# Editing a minibinder against a Flavobacteriaceae DUF4280 protein

The target is a DUF4280 domain-containing protein from Flavobacteriaceae, or possibly one domain of it: MEDYIVVESATMQCKYGSVESSFLNSEDHGFKIEDKNPILDSNVNICDFIFCCLHKKACEFETLEKKWLNTANSGTAEGKYITTKSVLLCKQGGVISIVNSGQDCIIEKAGTLKIVGLK

The starting design is a 90-residue minibinder: SKLKIEITLFAIDFLKRYKKMSKEEIVKEVIDFSKKYGLEITLEEFSKDSFMFSFYDENDNIIEKRRFKKKNIEKNSEKIREYEEYYKKQ

Computed backbone of the complex, before any changes:
């Protein structure tokens, strides 16, 4: 996998997680790649991984450090961009890696089935 | 919580079956699940076999928002089986 800057549509996985995760938020820092916000190393706001196969219980993801490791050399005054080689460490022993940078993600609603539940 | 487990299992089961379902059947299953738990559910297909599920409570607070991909479920089938067994013990 080549080194790409990770953007808001990226997905990631934990070595022991049952499903992939994604970023819950992103911030506009003034620079966009394909109309998407790049992710800074300080953004650890991600979905959990549902089930932890290491501990055989629900995922209790919590970052060991409040930042991604192995970042790009570039960034903003607020932090460095993360790449497809960046990792995030979980206190429970998991290692979180980037599955897809998000740059090749086509997020279009063409053909979208949208259903809203009724009470 | 147990609700997050139910939501996750609903999404996983949906991804296993939706190609064999008519649009009407899909709508009915989403509505039935929504009514059972008092939720508002938005389901959006983003790409082939990739869906964004959004679950909201009665006050419009987000409970869970997650992209599920069929290929990810298939790749992690053993881990998913372990998760399903975990749920049975709860």
């Amino acid at each position: 996998m080549e080194d790409y800057i990770v953007v808001e549509s990226a997905t990631m996985q934990c070595k022991y997680g049952s499903v992939e995760s994604s970023f819950l938020n992103s911030e506009d820092h003034g620079f966009k790649i394909e109309d998407k916000n790049p992710i800074l190393d300080s953004n650890v706001n991600i979905c959990d991984f549902i089930f932890c196969c290491l501990h055989k219980k629900a995922c209790e993801f919590e970052t060991l450090e409040k930042k991604w490791l192995n970042t790009a050399n570039s960034g903003t005054a607020e932090g460095k961009y993360i790449t497809t080689k960046s990792v995030l460490l979980c206190k429970q022993g998991g290692v979180i890696s980037i599955v897809n940078s998000g740059q090749d993600c086509i997020i279009e609603k063409a053909g979208t089935l949208k259903i809203v539940g009724l009470k | 919580s147990k609700l997050k487990i139910e939501i996750t299992l609903f999404a996983i089961d949906f991804l296993k079956r939706y190609k064999k379902m008519s649009k009407e059947e899909i709508v009915k299953e989403v509505i039935d699940f929504s009514k059972k738990y008092g939720l508002e559910i938005t389901l959006e297909e983003f790409s082939k076999d990739s869906f964004m599920f959004s679950f909201y409570d009665e006050n419009d607070n987000i409970i869970e928002k997650r992209r599920f991909k069929k290929k990810n479920i298939e790749k992690n089938s053993e881990k998913i089986r372990e998760y399903e067994e975990y749920y049975k013990k709860q």

The site has two main parts. The binder's strand 1 and helix 2 meet a target strand running from Leu113 to Gly117. Its helix 1, strand 3 and helix 3 face target loops that mix nonpolar Val19, Ile50 and Phe51 with charged Glu20, Asp48 and Lys56.

All structures and outcomes here are model predictions, so experiments might show something different. Each design is made from the best so far, the incumbent, and compared with it. Residues belong to the binder unless marked as the target's.

## Ser34 to Leu, Leu43 to Asp, Lys79 to Thr, Tyr86 to Arg

Problem: What's the binding outcome of these edits?

Solution: A predicted reduction. In the starting design, Leu43 pairs its backbone with target Ile115, and Lys79 hydrogen-bonds to the backbone of target Lys15 and Gly17. Ser34 rests on target Gly117, and Tyr86 on target Phe51. The variant cannot be placed reliably, so which contacts fail is unknown. The start remains the incumbent.

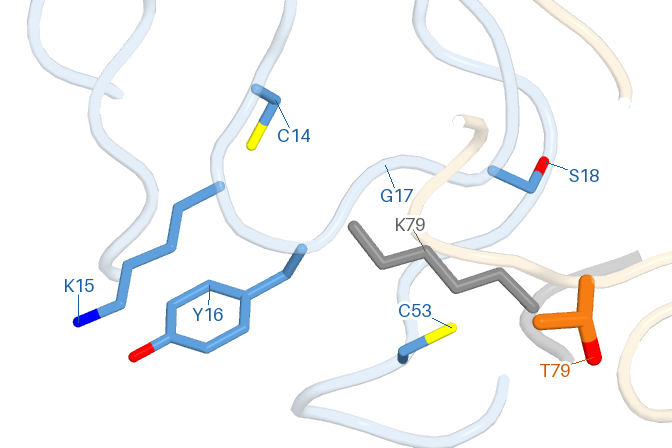
Lys79 to Thr, laid onto the earlier pose, with the old side chain gray, the new one orange, and target residues including Lys15, Ser18 and Cys53 blue. The close-ups each come from a single predicted structure, whose polar contacts are dashed; the text follows the consensus of the predictions, so the two can differ.

## Leu43 to Gln, Phe46 to Lys, Lys75 to Tyr, Asn76 to Gln

Problem: What verdict would you give this set for binding the target?

Solution: Unfavourable; predicted binding goes down. Tyrosine cannot reproduce Lys75's salt bridge from helix 3 to target Glu20. Strand 1 also gives up nonpolar Leu43 and Phe46, the latter lying against target Ile107. Either change could matter, but no dependable structure emerges to tell us.

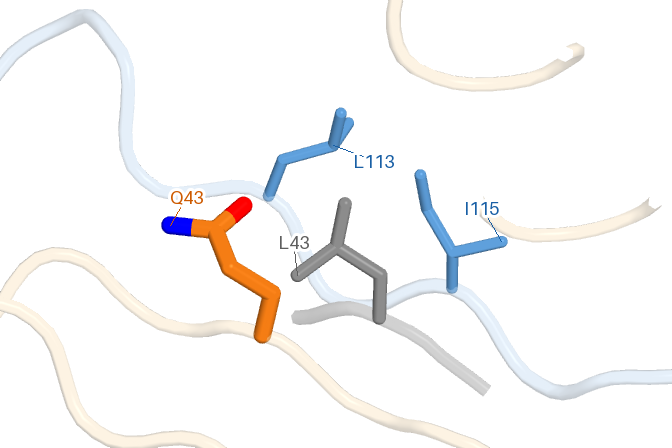
Leu43 to Gln beside target Leu113 and Ile115.

## Asn72 to Ser, Tyr83 to Met, Tyr86 to Phe

Problem: How do you expect these edits to affect complex formation?

Solution: Complex formation is predicted to be strongly favoured. All three sit on helix 3. Ser72 hydrogen-bonds to target Glu20, where asparagine only packed. Met83 keeps contact with target Ile50 and Phe51 and adds target Ser18, while Phe86 stays on target Phe51 and reaches target Lys57.

Flexible methionine and hydroxyl-free phenylalanine plausibly suit this largely nonpolar patch, though no edit can be credited alone. Elsewhere, Lys4 gains packing on target Ile50 and Lys69 a hydrogen bond to target Thr11, while Lys79 loses its bond to target Gly17. This design becomes the incumbent, and all three edits carry forward.

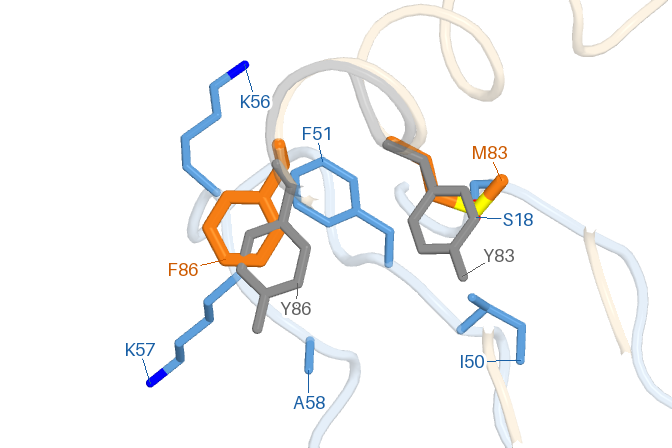
Tyr83 to Met and Tyr86 to Phe among target Ser18, Ile50, Phe51 and Lys57.

## Glu44 to Val, Glu45 to His, Glu64 to Ile

Problem: Does binding get worse or better with this variant?

Solution: Much worse, the prediction says. Yet strand 1's faint contacts grow firmer: Val44 pairs its backbone with target Leu113, and His45 hydrogen-bonds to target Thr112. On strand 3, Ile64 loses a light touch on target Cys47 and Ile50, and elsewhere Lys69 stops packing against target Thr11. These contacts do not explain so large a drop.

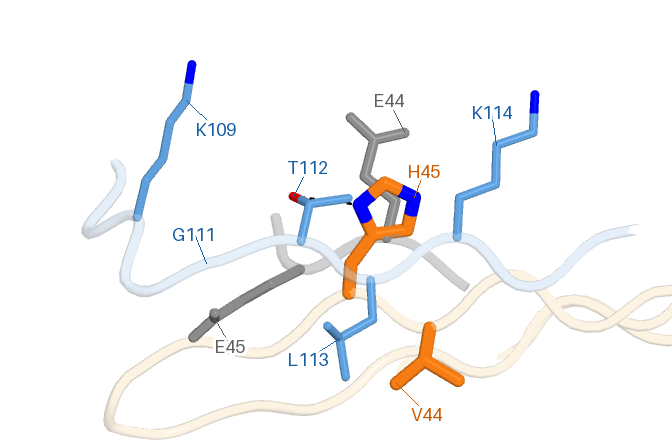
Glu45 to His and Glu44 to Val near target Lys109, Thr112 and Leu113.

## Ile12 to Met, Arg66 to Val, Arg67 to Asn, Met83 to Tyr

Problem: Do these edits damage the interface?

Solution: Yes, binding is expected to suffer badly, and no trustworthy complex emerges. On the incumbent's strand 3, Arg66 lies against target Val19 and Ile50, hydrogen-bonds to the backbone of target Glu20 and Asp48, and forms a salt bridge with the latter. Valine has neither that reach nor that charge. It is a plausible culprit, though Arg67, which rests on target Thr11, changes too, as do Ile12 and Met83.

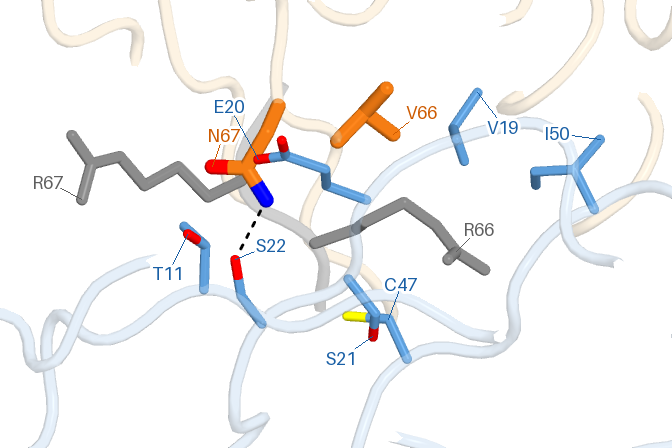
Arg66 to Val and Arg67 to Asn with target Thr11, Val19, Glu20 and Ile50.

## Lys23 to Leu, Lys35 to Ser, Glu44 to Asn

Problem: Would this variant lose grip on the target?

Solution: Yes, its modelled grip loosens sharply. On helix 2, Leu23 grazes target Leu113 and Ser35 skims the area around target Leu118, much as the lysines do. Asn44 trades a faint contact with target Leu113 for packing on target Thr112. Such small shifts leave the loss unexplained.

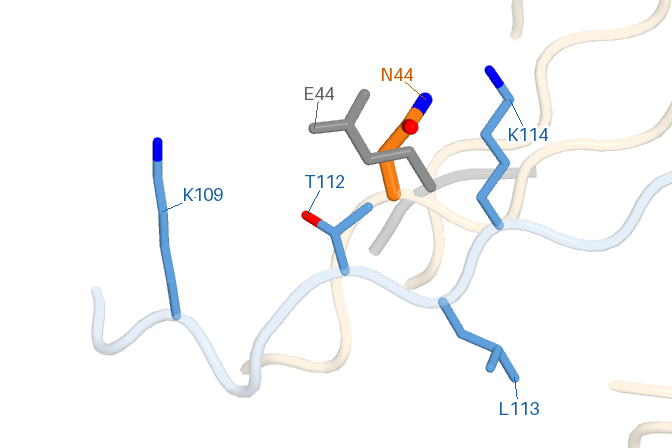
Glu44 to Asn near target Lys109, Thr112, Leu113 and Lys114.

## Glu40 to Arg, Glu44 to Pro, Ile62 to Glu, Lys79 to Leu

Problem: What happens to binding with this combination?

Solution: A large predicted reduction. Leu79 still meets target Cys53, but loses target Ser18 and has no amino group to bond with the backbone of target Lys15. The other edited positions lose their weak contacts, and Lys69 lets go of target Thr11 and Glu20. Losing polar links to this region may contribute.

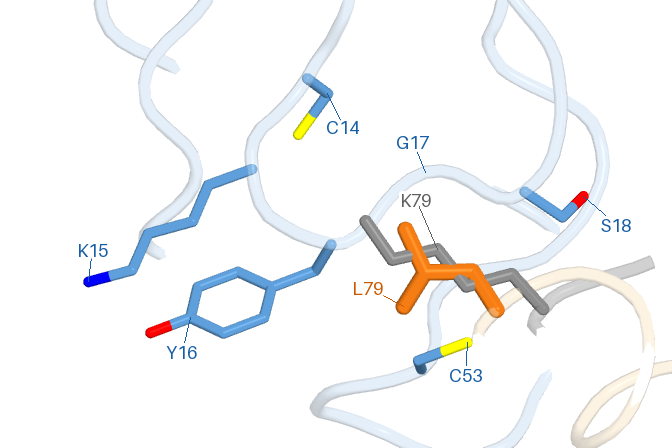
Lys79 to Leu beside target Lys15, Ser18 and Cys53.

## Thr8 to Glu, Ser34 to Val, Leu43 to Gln, Ser72 to Lys

Problem: How would you judge these edits for binding?

Solution: Very unfavourable; computed binding falls steeply, and the binder's placement becomes uncertain. In the incumbent, Thr8 on helix 1 sits against target Ile50, and Ser72 hydrogen-bonds to target Glu20. A charge beside that isoleucine, or a long lysine in serine's place, could fit poorly. The edits at the lightly engaged Ser34 and Leu43 may share the blame.

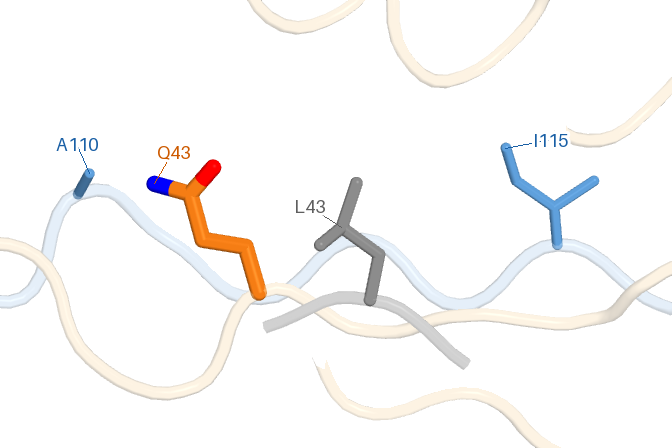
Leu43 to Gln with target Ala110 and Ile115.

## Ser34 to Val, Lys65 to Ser, Arg66 to Ile, Lys79 to Glu

Problem: What do you predict for complex formation here?

Solution: It is predicted to be strongly disfavoured, with no reliable bound structure. Isoleucine cannot make Arg66's salt bridge to target Asp48, and glutamate cannot donate Lys79's hydrogen bond to target Lys15. Those seem likelier causes than the edits at Ser34 and Lys65, which only brush the target.

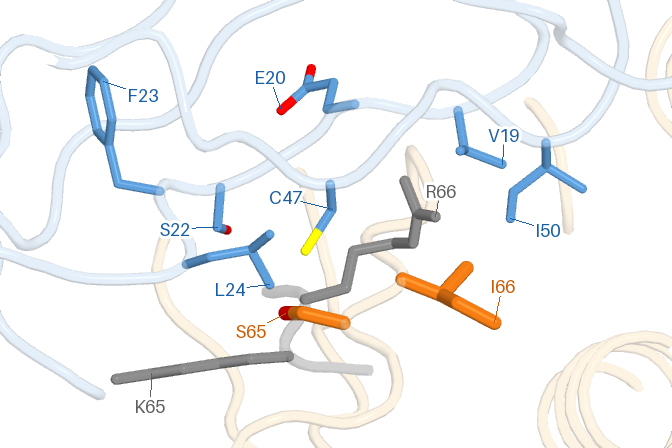
Arg66 to Ile and Lys65 to Ser near target Val19, Glu20, Ser22 and Ile50.

## Lys23 to Trp, Lys35 to Leu, Lys65 to His

Problem: Can you tell whether binding gets worse or better?

Solution: Worse, by prediction. Each glancing contact becomes real packing: Trp23 on target Leu113, Leu35 on target Leu118, and His65 on target Leu24. The contacts do not account for the decline, but they show that extra packing need not improve a design.

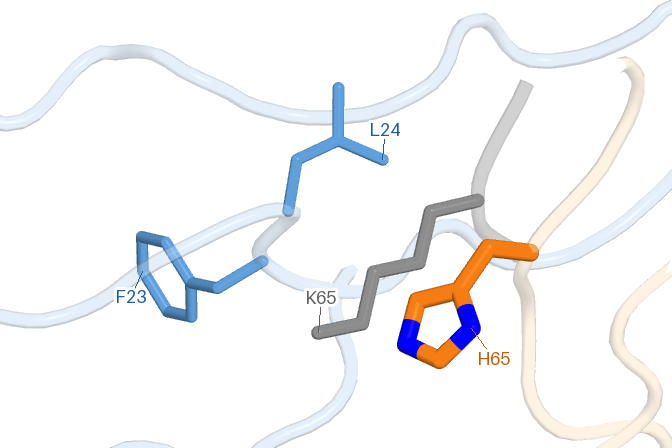
Lys65 to His beside target Phe23 and Leu24.

## Val27 to Lys, Phe46 to Leu, Ile62 to Leu, Glu64 to Asp

Problem: Would this set harm the interface?

Solution: No, it is predicted to benefit binding. Lys27 on helix 2 keeps valine's contact with target Ile115, presumably through its hydrocarbon stem. Leu46 now grazes target Glu108, Leu62 loses a faint touch on target Leu24, and Asp64 still brushes target Ile50.

Elsewhere, the loop residue Asp60 gains a salt bridge to target Lys119, while Lys69 loses target Thr11. The benefit may be indirect, and cannot be assigned to one edit. All four carry forward in the new incumbent.

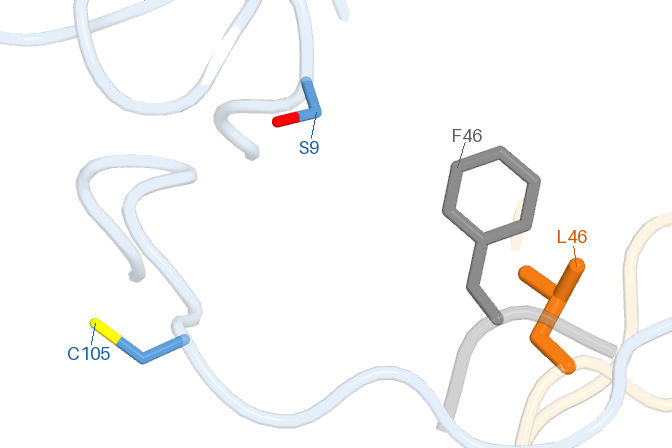
Phe46 to Leu with target Ser9 and Cys105.

## Leu39 to Val, Thr42 to Glu, Glu45 to Pro

Problem: If this variant were made, would it lose grip?

Solution: No, its predicted grip stays about the same. Proline has no backbone NH, and Glu45's backbone bond to target Leu113 disappears. Val39 and Glu42 make no lasting contact, and Ile26 leaves target Leu113. Meanwhile, Arg66 gains packing on target Cys47 and Arg67 a hydrogen bond to target Ser22, which may compensate. The incumbent stays.

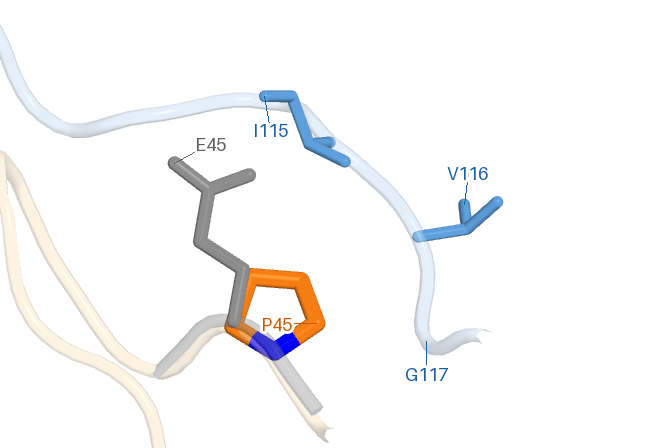
Glu45 to Pro, with the old binder laid onto the new pose, near target Ile115, Val116 and Gly117.

## Ile26 to Lys, Lys27 to Ile, Leu39 to Ile, Glu40 to Leu

Problem: What's the binding outcome of this set?

Solution: A reduction in computed binding. Ile26 on helix 2 nestles against target Leu113 and Ile115, whereas Lys26 hardly reaches them. Ile27 keeps target Ile115, Ile39 stays peripheral, and Leu40 shifts from target Val116 to Gly117. Weaker nonpolar packing at position 26 may outweigh gains elsewhere, such as Lys35's backbone bond to target Leu118.

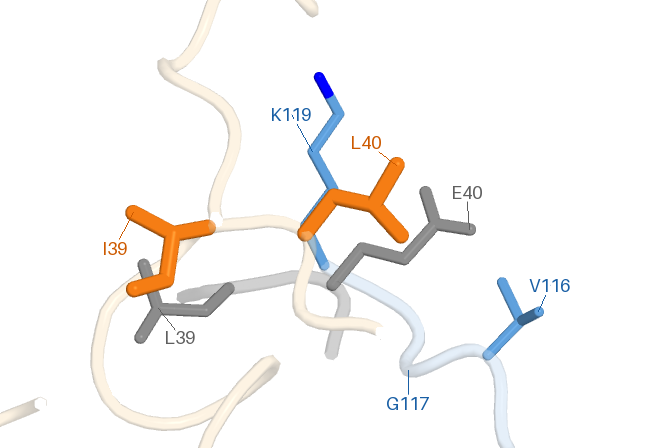
Glu40 to Leu and Leu39 to Ile beside target Val116, Gly117 and Lys119.

## Ile5 to Tyr, Leu39 to Ala, Lys79 to Ile, Phe86 to Ser

Problem: What verdict would you give this design?

Solution: Strongly unfavourable; predicted binding drops a long way. Ile79 keeps target Ser18 and Cys53 but loses the hydrogen bond to target Lys15. Where Phe86 covers target Phe51, Lys56 and Lys57, little serine only skims the phenylalanine. Asn76 also loses target Gln13 and Ser18. Positions 5 and 39 are marginal to begin with, so a loosened helix 3 seems the likelier cause.

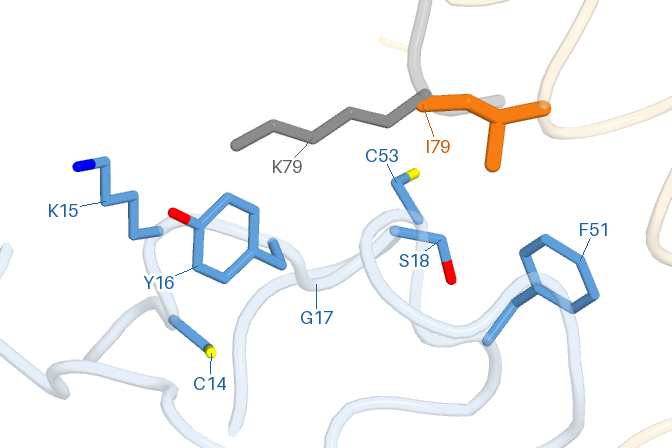
Lys79 to Ile among target Lys15, Tyr16, Ser18 and Cys53.

## Thr8 to Arg, Glu44 to Gln, Arg66 to Glu, Met83 to Tyr

Problem: How should complex formation respond to these edits?

Solution: It is predicted to be heavily disfavoured, and no convincing arrangement is found. Glu66 reverses the charge facing target Asp48, plausibly turning attraction into repulsion. The design also replaces Thr8, which meets target Ile50, and Met83, which meets target Ser18 and Phe51, so the reversal cannot take sole blame.

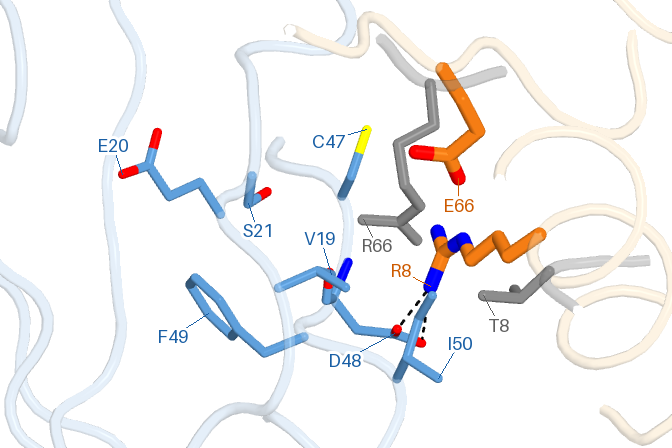
Arg66 to Glu and Thr8 to Arg near target Val19, Glu20, Asp48 and Ile50.

## Leu39 to Val, Thr42 to Glu, Phe55 to Arg

Problem: Is binding worse or better with this variant?

Solution: Most likely neither; predicted binding is about level. Unlike the loosely engaged threonine, Glu42 packs against target Lys114 and Val116 and forms a salt bridge with that lysine. Val39 stays marginal, and position 55 on strand 2 has no steady contact either way. Losses elsewhere, including Thr8's packing on target Ile50 and Ser34's bond to target Leu118, may cancel the gains. The incumbent stays.

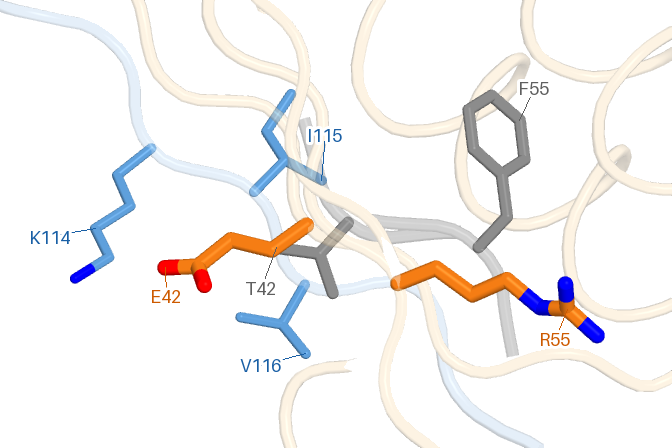
Thr42 to Glu and Phe55 to Arg with target Lys114, Ile115 and Val116.

## The overall best design

The last incumbent is predicted to bind far better than the start, with a confidently modelled interface. It combines Asn72 to Ser, Tyr83 to Met and Tyr86 to Phe with Val27 to Lys, Phe46 to Leu, Ile62 to Leu and Glu64 to Asp.

Its sequence is: SKLKIEITLFAIDFLKRYKKMSKEEIKKEVIDFSKKYGLEITLEELSKDSFMFSFYDENDNLIDKRRFKKKSIEKNSEKIREMEEFYKKQ

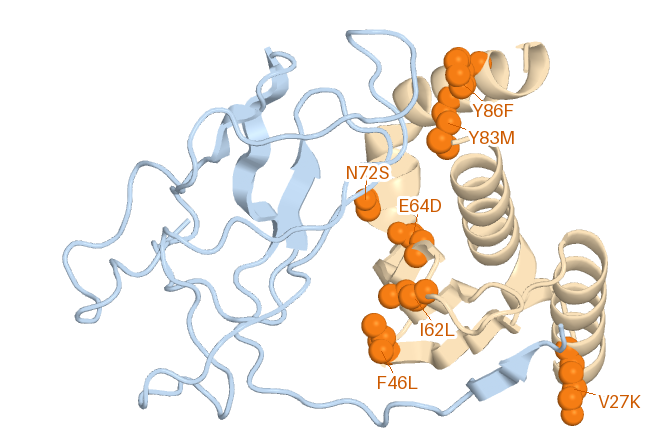
The final complex, with the target pale blue, the binder pale orange, and side chains that differ from the start as orange spheres.

## What this target wants from a binder

Because every design changes several residues, the lessons for single positions are inferences. At the target's loops, the predictions favour long, positive side chains that both pack and donate hydrogen bonds: Arg66 at target Glu20 and Asp48, and Lys79 at target Lys15. Around them, they favour small, polar Ser72 by target Glu20, together with nonpolar Met83 and Phe86 over target Phe51.

Along the target's strand, the favoured design pairs backbones through Ile41, Leu43 and Glu45, though the last of these bonds appears dispensable. Ile26, Val30 and the stem of Lys27 give target Ile115 nonpolar cover, and acidic Asp60 meets target Lys119.

The predictions argue against replacing Arg66 or Lys79, or making Leu43 polar, since every design that does so fares worse. The same holds for replacing Glu44, although its contacts do not show why. They also caution against chasing an extra salt bridge or more packing at the rim without checking how the rest of the interface responds.